A lysine on a target helix, its positive charge met by two acidic antibody side chains, is the landmark of this site. The target is a DUF1330 domain-containing protein from Alteromonadales, possibly just one domain of it, and the binder is an antibody Fv. All structures here are computed, and every effect on binding is a judgment drawn from a model's rating of the interface, with nothing measured.

Target sequence: MIQIIALLYAGINGVEGLRAFESQVIPILREYNGTLISASYNANEPAGEPDEIHVIQFPSVESFEAYKNDDRIVNLSALKAKMIRKMDIYITTAFLQY

Starting design: VH: EVQLEQSGAELMKPGASVKISCKATGYDFTEYDIEWIKQRPGHSLEWIGEIDSDRGTTYYNEKVKGKVTFTADASSNTAYMQLSSLTSEDSAVYYCARGFITGGYWGQGTTLTVSS VL: DIELTQSPATLSVTPGDSVSLSCRASQSVLQFLHWYQQKSHESPRLLIKYATESVSGIPSRFSGSGSGTDFTLSINSVETEDFGVYFCQQLGQLPYTFGGGTKLDIK

Predicted starting complex, target first:
């Protein structure tokens, strides 16, 4: 079980474009046993922060790689590059409980 | 209110060049792409390409490569499409539209007639 | 390039009829598909975005369905103002492409 922390920065067309793109690709997660745990943002819009932060869970790194290589995702790469200026990814494999 | 206002009809001779304008109001011009579309009589709509109104980067449909040049002027909120070496096949109505991914705000169209 | 095939090419109906217009893509575009109406000498008007999403100011008699390669625009109880040409447009892959259109005529 792994979690993916994704920091998303909108491209041209702003957060509206980012959300239109993400709404089409996020449902595909389920086919790879992925789950969107949360999608959030800071409504105060502080400078330098991501436009959205996603927490996604997969059974394994292999499941995440398979999702990224899905033809539906790969065929959208030019559109993704337009709609998402930057995406920073952090993979976590160990979990703490406080 | 989002509005795209295009320049008026053009009557041109073969071999000339023409520049069609698209002035945007009611939104931040630099936040959205401008799309350009061609419609010849009896034909469907054909996407010509787009310009990132902030960075000025362009994408041209391969079918029109070398025919068309896009520019944008953020100070006047206006996008431009220049067509060169005009032929009768360039006779059409040309539309501008705000980035399709965010919805459909279209200009009124500009009729170009190329006649010898 | 993704080809969009619209059918039928022409559809003649009586006001009050309900109709369905088809758009088929040569490859999956997920739900990156818009529907437009174009009347003579006018620019296209967006009716449905992303296959199924309603657009503000569009009558509720217009609805869209489908995903992947097969899409349908439905008009419940056609009105005389609905006559014109209907286009689908895919946005899932560059270059963006349009269907050939379906002409809706009054009988």
């Amino acid at each position: 079980m792994i979690q993916i922390i994704a920091l998303l920065y909108a491209g041209i067309n702003g957060v509206e474009g980012l959300r239109a793109f993400e709404s089409q690709v996020i449902p595909i997660l389920r086919e790879y046993n992925g789950t969107l745990i949360s999608a959030s943002y800071n409504a105060n819009e502080p400078a330098g922060e991501p436009d959205e932060i996603h927490v996604i869970q997969f059974p394994s790194v292999e499941s995440f790689e398979a999702y990224k290589n899905d033809d539906r995702i790969v065929n959208l790469s030019a559109l993704k590059a337009k709609m998402i200026r930057k995406m920073d990814i952090y993979i976590t494999t160990a979990f703490l409980q406080y | 209110e989002v509005q795209l206002e295009q320049s008026g009809a053009e009557l041109m001779k073969p071999g000339a060049s023409v520049k069609i304008s698209c002035k945007a109001t009611g939104y931040d011009f630099t936040e959205y792409d401008i799309e350009w579309i061609k419609q010849r009589p009896g034909h469907s709509l054909e996407w010509i390409g787009e310009i990132d109104s902030d960075r000025g980067t362009t994408y041209y449909n391969e079918k029109v490569k070398g025919k068309v040049t896009f520019t944008a002027d953020a100070s006047s909120n206006t996008a431009y499409m220049q067509l060169s070496s005009l032929t009768s096949e360039d006779s059409a109505v040309y539309y501008c539209a705000r980035g399709f991914i965010t919805g459909g705000y279209w200009g009124q169209g500009t009729t170009l007639t190329v006649s010898s | 390039d993704i080809e969009l095939t619209q059918s039928p090419a022409t559809l003649s109906v009586t006001p009050g009829d309900s109709v369905s217009l088809s758009c088929r893509a040569s490859q999956s575009v997920l739900q990156f598909l818009h529907w437009y109406q174009q009347k003579s000498h006018e620019s296209p008007r967006l009716l449905i975005k992303y296959a199924t999403e309603s657009v503000s100011g569009i009558p509720s008699r217009f609805s869209g369905s489908g995903s992947g390669t097969d899409f349908t625009l439905s008009i419940n109880s056609v009105e005389t103002e609905d006559f014109g040409v209907y286009f689908c447009q895919q946005l899932g892959q560059l270059p963006y492409t349009f269907g050939g259109g379906t002409k809706l005529d009054i009988k």

H: and L: mark the heavy and light chains, target residues have no prefix, and numbering is sequential along each chain.

The lysine is Lys82, paired with H:Asp33 and H:Glu50. The heavy chain also covers the loop bearing Ile12 and Asn13, while the light chain lies against helical residues including Ala20, Gln24, Leu76 and Leu79. The starting design is the first running best.

## Trial 1: Four smaller or neutral side chains

H:Y32A/H:D52T/H:T102S/L:F32L is a poorer predicted binder. In CDR-H1, alanine gives up most of the tyrosine's packing on Asn13, and in CDR-H2, threonine loses Ile12. H:Ser102 in CDR-H3 trades packing for a hydrogen bond to Glu16. In CDR-L1, leucine keeps Gln24 and Leu76 but misses Phe21 and Leu79. Thinner packing may explain the decline, though no mutation is isolated.

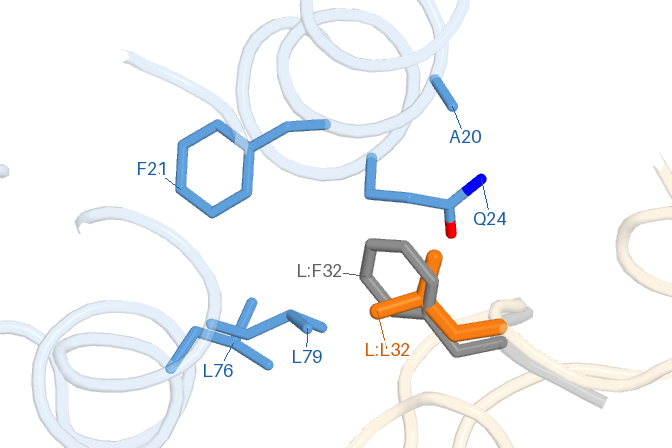
L:F32L near Phe21, Gln24, Leu76 and Leu79, with the old side chain gray, the new one orange and target residues blue. Dashes in these pictures mark polar contacts in a single prediction; the text follows the consensus of the predictions, so the two can differ.

## Trial 2: Moving charges

H:D33G/L:Y50D/L:G92R is predicted to destabilize the complex. Glycine in CDR-H1 keeps the backbone hydrogen bond to Asn13, but has no side chain to bond with Asn13, pack on Ile12 or pair with Lys82. Aspartate in CDR-L2 leaves Ala20 uncovered. The new contact between L:Arg92 in CDR-L3 and Leu76 apparently cannot compensate.

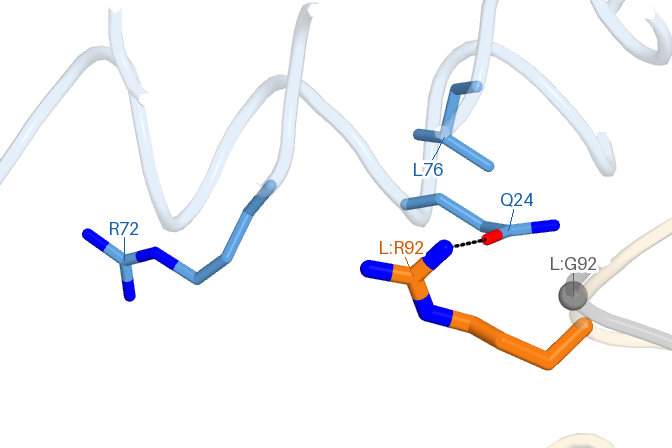
L:G92R beside Gln24, Arg72 and Leu76.

## Trial 3: Glutamate and leucine

H:D33E/L:F32L is a better predicted binder and becomes the running best. Glutamate retains the Ile12 packing, the side-chain bond to Asn13 and the Lys82 salt bridge, though the backbone bond to Asn13 goes. Leucine again touches less than phenylalanine did. The contacts do not explain the gain; perhaps the longer acid reaches its partners more comfortably.

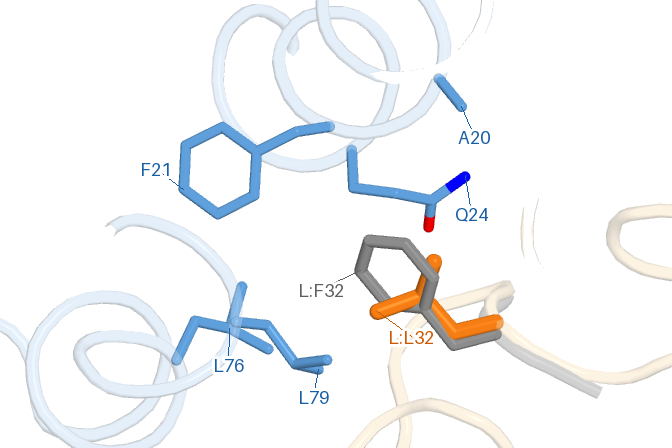
L:F32L among Ala20, Phe21, Gln24, Leu76 and Leu79.

## Trial 4: Exchanging polar and apolar groups

H:D52I/H:I101S/L:Q31N is predicted to be severely damaging, and the model cannot place the antibody reliably. In the running best, H:Asp52 rests on Ile12, H:Ile101 in CDR-H3 on Asn13 and Met83, and L:Gln31 in CDR-L1 bonds to Gln24 through backbone. Small, polar serine is a plausible culprit beside a greasy methionine, but the other mutations may contribute.

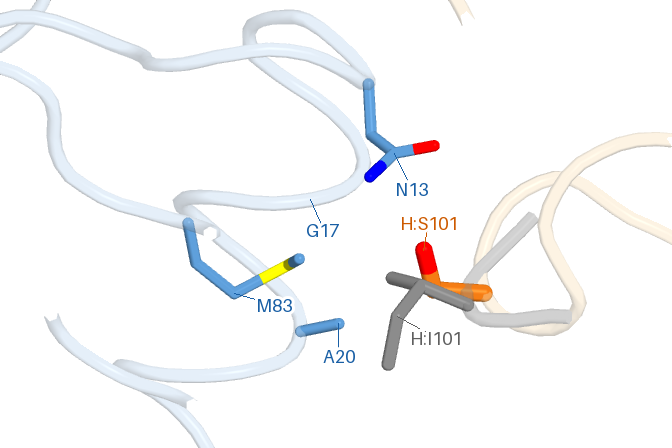
H:I101S laid onto the earlier design's pose, with Asn13, Gly17, Ala20 and Met83.

## Trial 5: Proline and valine

H:Y32P/H:I101V is far inferior by the score. Valine preserves the packing on Asn13 and Met83, whereas proline loses the tyrosine's hold on Asn13. H:Thr102 also slips off Glu16. Proline is the likelier cause, since it restricts the backbone between two residues that bond to Asn13.

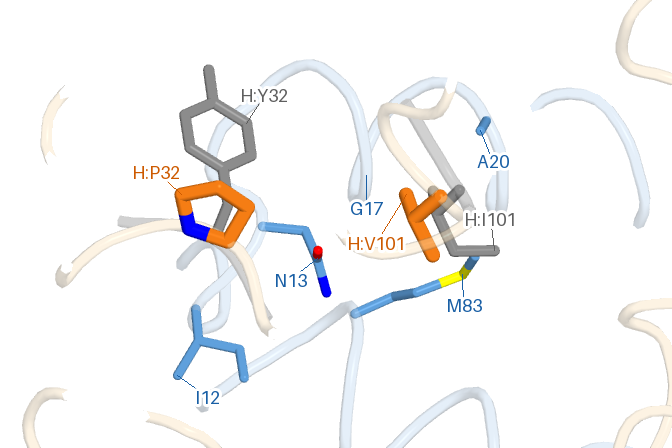
H:I101V and H:Y32P with Ile12, Asn13, Gly17, Ala20 and Met83.

## Trial 6: Proline with light-chain changes

H:Y32P/L:L30M/L:L32R/L:G92A is a much poorer predicted binder, with no dependable docking. Besides repeating the proline, it replaces both CDR-L1 leucines, which pack on Gln24 and Leu76, with L:Leu30 also reaching Arg72. Arginine would bring charge to a largely hydrophobic patch. The effects of methionine and alanine cannot be separated out.

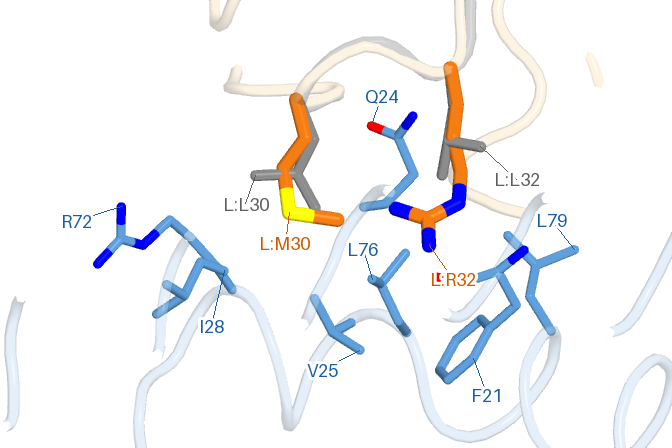
L:L32R and L:L30M laid onto the earlier design's pose, near Gln24, Ile28, Arg72, Leu76 and Leu79.

## Trial 7: A ring and two charges

H:S53Y/L:L32R/L:L94D is predicted to destabilize the complex greatly, leaving its arrangement uncertain. H:Ser53 in CDR-H2 and L:Leu94 in CDR-L3 only graze Ile12 and Lys82, respectively. Arginine again displaces the leucine against Leu76, which supports suspicion of that mutation, although the bulky tyrosine could also interfere.

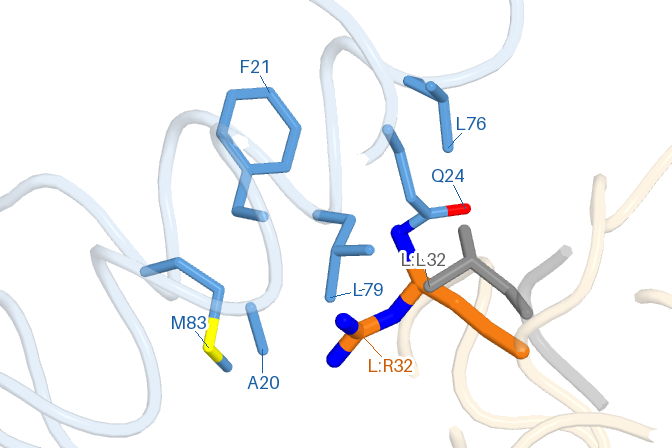
L:L32R with Phe21, Gln24, Leu76, Leu79 and Met83.

## Trial 8: Around Lys82 and Leu79

H:E33H/L:L91I/L:Y96K ranks far below the running best by the score, and no convincing complex emerges. Histidine removes an acid paired with Lys82. In CDR-L3, L:Leu91 only brushes Leu79, while L:Tyr96 packs against it. Losing a negative charge while adding a lysine probably makes this region less welcoming to Lys82.

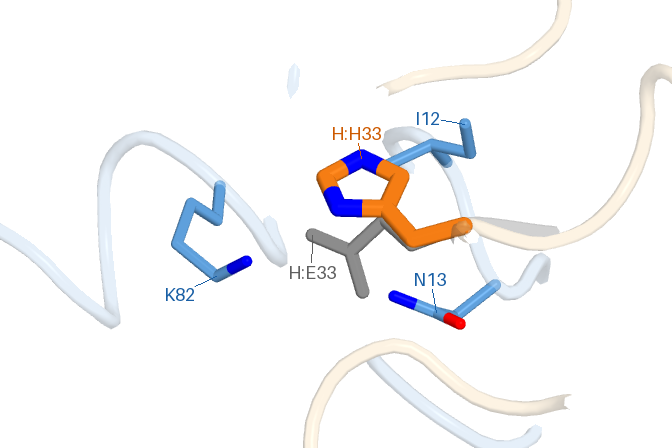
H:E33H laid onto the earlier design's pose, beside Ile12, Asn13 and Lys82.

## Trial 9: Bulk and branching

H:S53Y/H:G99E/L:L30I/L:L94F is predicted to be highly damaging, with the binding position unresolved. Three mutations enlarge residues that scarcely meet the target, including H:Gly99 in CDR-H3 near Asn13. The fourth reshapes the leucine against Gln24, Arg72 and Leu76. Crowding is a possible cause, since a faint contact need not mean spare room.

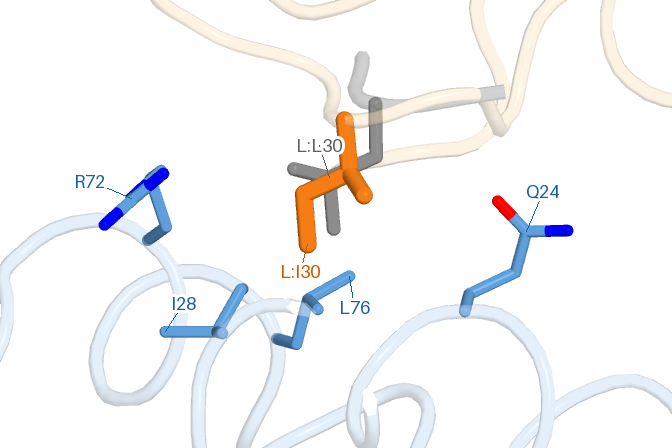
L:L30I near Gln24, Ile28, Arg72 and Leu76.

## Trial 10: Isoleucine and tyrosine

H:E33I/L:G92Y is a poorer predicted binder. Isoleucine packs on Ile12 and Lys82 but can form neither the salt bridge nor the side-chain bond to Asn13. L:Lys49 also loses its salt bridge to Glu16. L:Tyr92 adds packing on Asn75 and Leu76, and L:Tyr96 now bonds to Lys82, yet these seem insufficient to replace the acid.

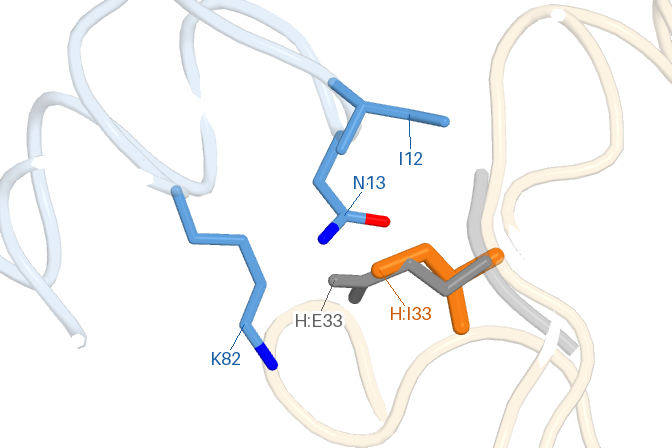
H:E33I with Ile12, Asn13 and Lys82.

## Trial 11: Aromatics in CDR-L1

L:L30Y/L:L32W/L:Y50N/L:L94Q is predicted to be strongly destabilizing, and yields no trustworthy placement. Large rings replace both leucines against Gln24 and Leu76, and may overfill that space. Asparagine simultaneously removes the ring covering Ala20, and glutamine changes a marginal neighbor of Lys82, so blame remains uncertain.

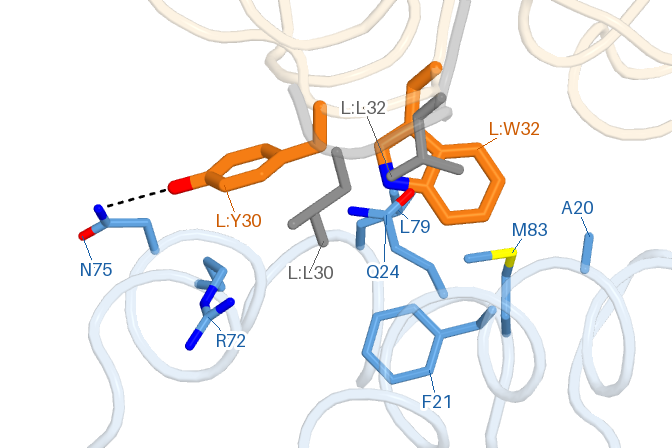
L:L32W and L:L30Y near Phe21, Gln24, Arg72, Asn75 and Leu79.

## Trial 12: Valine and lysine

H:I101V/L:Q31K is predicted to be tolerated, and the running best stands. Valine keeps Asn13 and Met83, strengthening the case against proline in trial 5. Lysine keeps the backbone bond to Gln24, which needs no particular side chain. Elsewhere, bonds to Asn13 and Lys82 appear as the L:Lys49 salt bridge disappears.

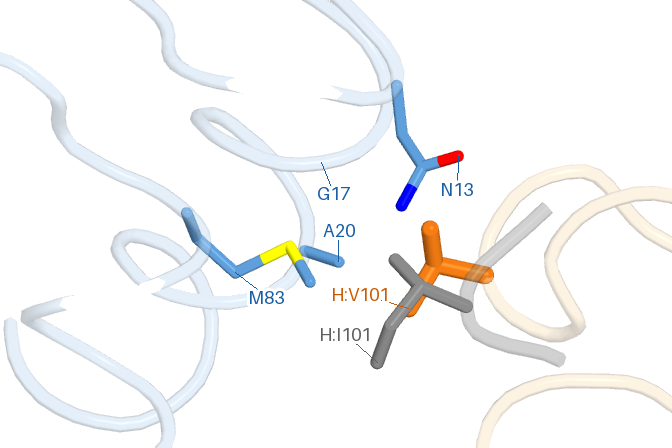
H:I101V beside Asn13, Gly17, Ala20 and Met83.

## Trial 13: Three tyrosines and a glutamine

H:Y32S/L:Y50S/L:Q93T/L:Y96R is about level with the running best by the score and is not kept. The tyrosines' packing on Asn13, Ala20 and Leu79 fades, and L:Thr93 in CDR-L3 just brushes Asn75. Meanwhile H:Asp52 gains a salt bridge to Lys82, and H:Asp54 packs on Ile12. These gains may offset the losses, suggesting that none of the three rings is indispensable.

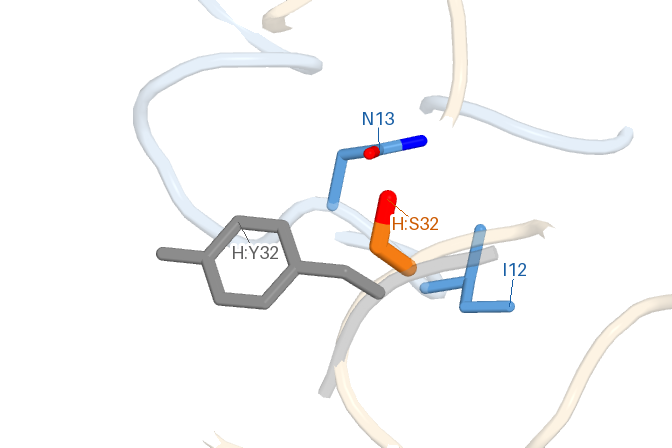
H:Y32S near Ile12 and Asn13.

## Trial 14: Two lysines and two apolar residues

H:E31K/H:T102V/L:Q31K/L:L94A is predicted to be advantageous and becomes the running best. Both lysines preserve backbone bonds, to Asn13 from CDR-H1 and Gln24 from CDR-L1. Valine, threonine's apolar look-alike, packs on Asn13 as well as Glu16, while alanine withdraws from Lys82.

Hydrogen bonds form from H:Tyr32 to Glu16, from the H:Glu33 backbone to Asn13 and from L:Tyr96 to Lys82, although the L:Lys49 salt bridge goes. The last two bonds also appeared in trial 12 without benefit, so a better fit around Glu16 is a plausible, unproven explanation.

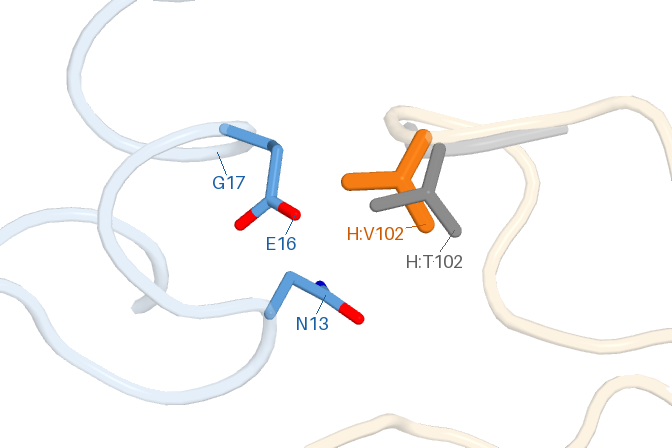
H:T102V with Asn13, Glu16 and Gly17.

## Trial 15: Histidine and phenylalanine

H:R55H/L:Y96F is inferior by the score. Neither arginine nor histidine at this CDR-H2 position holds a steady target contact. Phenylalanine lacks the hydroxyl through which L:Tyr96 bonds to Lys82, making that loss the more likely explanation.

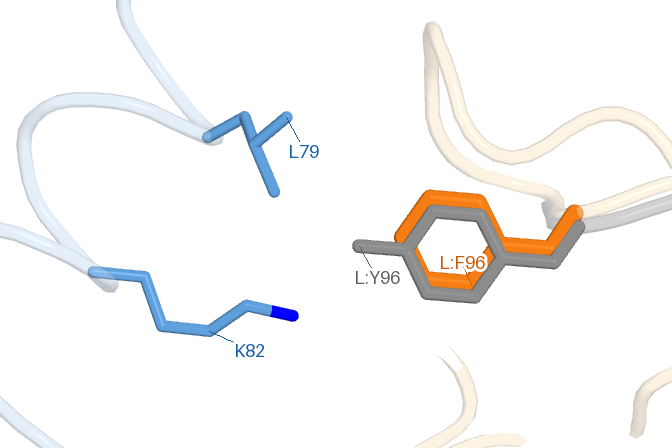
L:Y96F beside Leu79 and Lys82.

## Trial 16: Aspartate, tyrosine and arginine

H:Y32D/H:V102Y/L:Y96R is predicted to be damaging. Aspartate bonds to Asn13 but loses the bond to Glu16, and H:Tyr102 packs on Glu16 without Asn13. Arginine replaces a hydrogen bond to Lys82 with a nearby like charge. H:Asp52 again pairs with Lys82, but H:Lys31 and H:Glu33 lose their backbone bonds to Asn13. Since trial 13 accommodated the same arginine, the loosened grip on the loop may matter more.

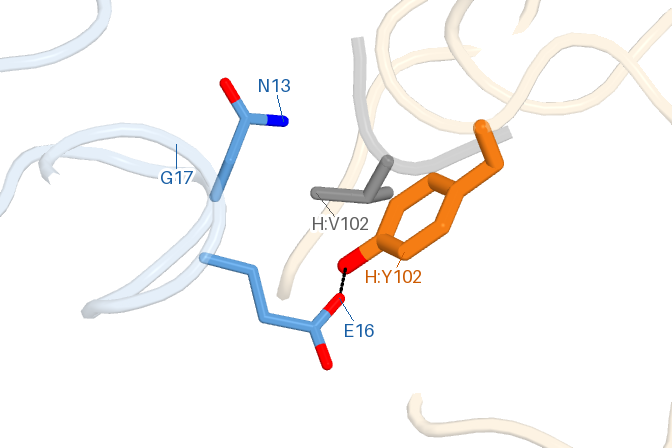
H:V102Y with Asn13, Glu16 and Gly17.

## Trial 17: Aspartate and phenylalanine revisited

H:E33D/L:K31S/L:L32F/L:G92A is a poorer predicted binder. Aspartate keeps the salt bridge and Asn13 bonds but stops packing on Asn13 and Lys82, and L:Tyr96 loses its bond to Lys82. Serine adds a bond to Gln24, phenylalanine regains Phe21 and Leu79, and alanine makes only faint contact. The result agrees with trial 3 in favoring the glutamate and leucine pair, without separating them.

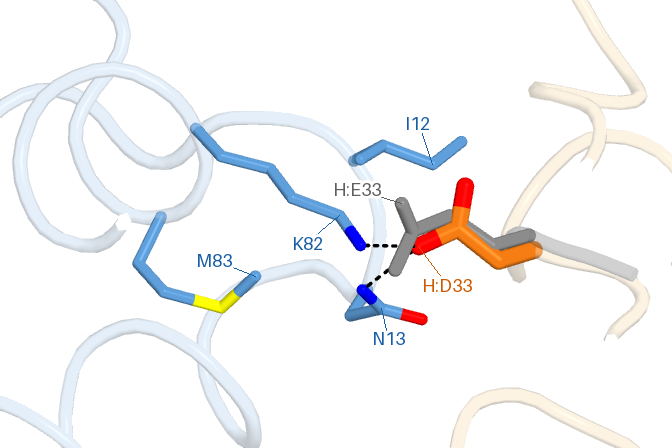
H:E33D with Ile12, Asn13, Lys82 and Met83.

## Trial 18: The edges of the interface

H:D28T/H:S53P/L:G92A is predicted to stabilize the complex and becomes the running best. H:Thr28 in CDR-H1 stays clear of the target, H:Pro53 grazes Ile12, and L:Ala92, like glycine, only brushes Asn75, Leu76 and Leu79. H:Tyr32 gains packing on Glu16. Direct contacts explain little here; proline and alanine may stiffen their loops in a useful shape.

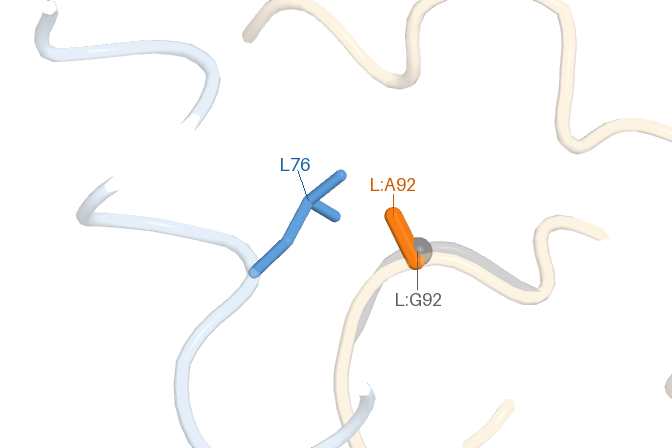
L:G92A beside Leu76.

## What the predictions favor

The design from trial 18 is the overall best, a far better predicted binder than the start, with a confidently modelled interface. It carries H:D28T/H:E31K/H:D33E/H:S53P/H:T102V and L:Q31K/L:F32L/L:G92A/L:L94A.

Final design: VH: EVQLEQSGAELMKPGASVKISCKATGYTFTKYEIEWIKQRPGHSLEWIGEIDPDRGTTYYNEKVKGKVTFTADASSNTAYMQLSSLTSEDSAVYYCARGFIVGGYWGQGTTLTVSS VL: DIELTQSPATLSVTPGDSVSLSCRASQSVLKLLHWYQQKSHESPRLLIKYATESVSGIPSRFSGSGSGTDFTLSINSVETEDFGVYFCQQLAQAPYTFGGGTKLDIK

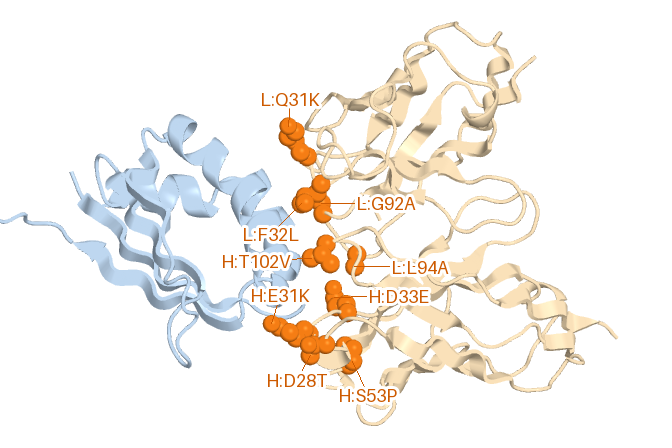
The whole final complex, with the target pale blue, the binder pale orange and side chains that differ from the start as orange spheres.

Around Lys82, the predictions favor acids at H:33 and H:50, plus the hydroxyl of L:Tyr96. Glutamate appears to suit H:33, where it also packs on Ile12 and bonds to Asn13. The CDR-H1 backbone grips Asn13, H:Asp52 rests on Ile12, and H:Tyr32 and H:Val102 meet Glu16. Facing Met83, H:101 seems to want isoleucine or valine.

On the light chain, the favored designs put leucines at L:30 and L:32 against Gln24 and Leu76, with L:Tyr50 over Ala20. Backbone bonding at H:31 and L:31 leaves room for different side chains, including lysine.

The changes to avoid, all inferred from combined mutations, are removal of the H:33 acid, proline at H:32, serine at H:101, tyrosine at H:53, and arginine or tryptophan at L:32. Extra contacts alone do not guarantee stronger predicted binding: the favored designs keep the polar network around Asn13 and Lys82 and fit modest hydrophobic side chains against the helices.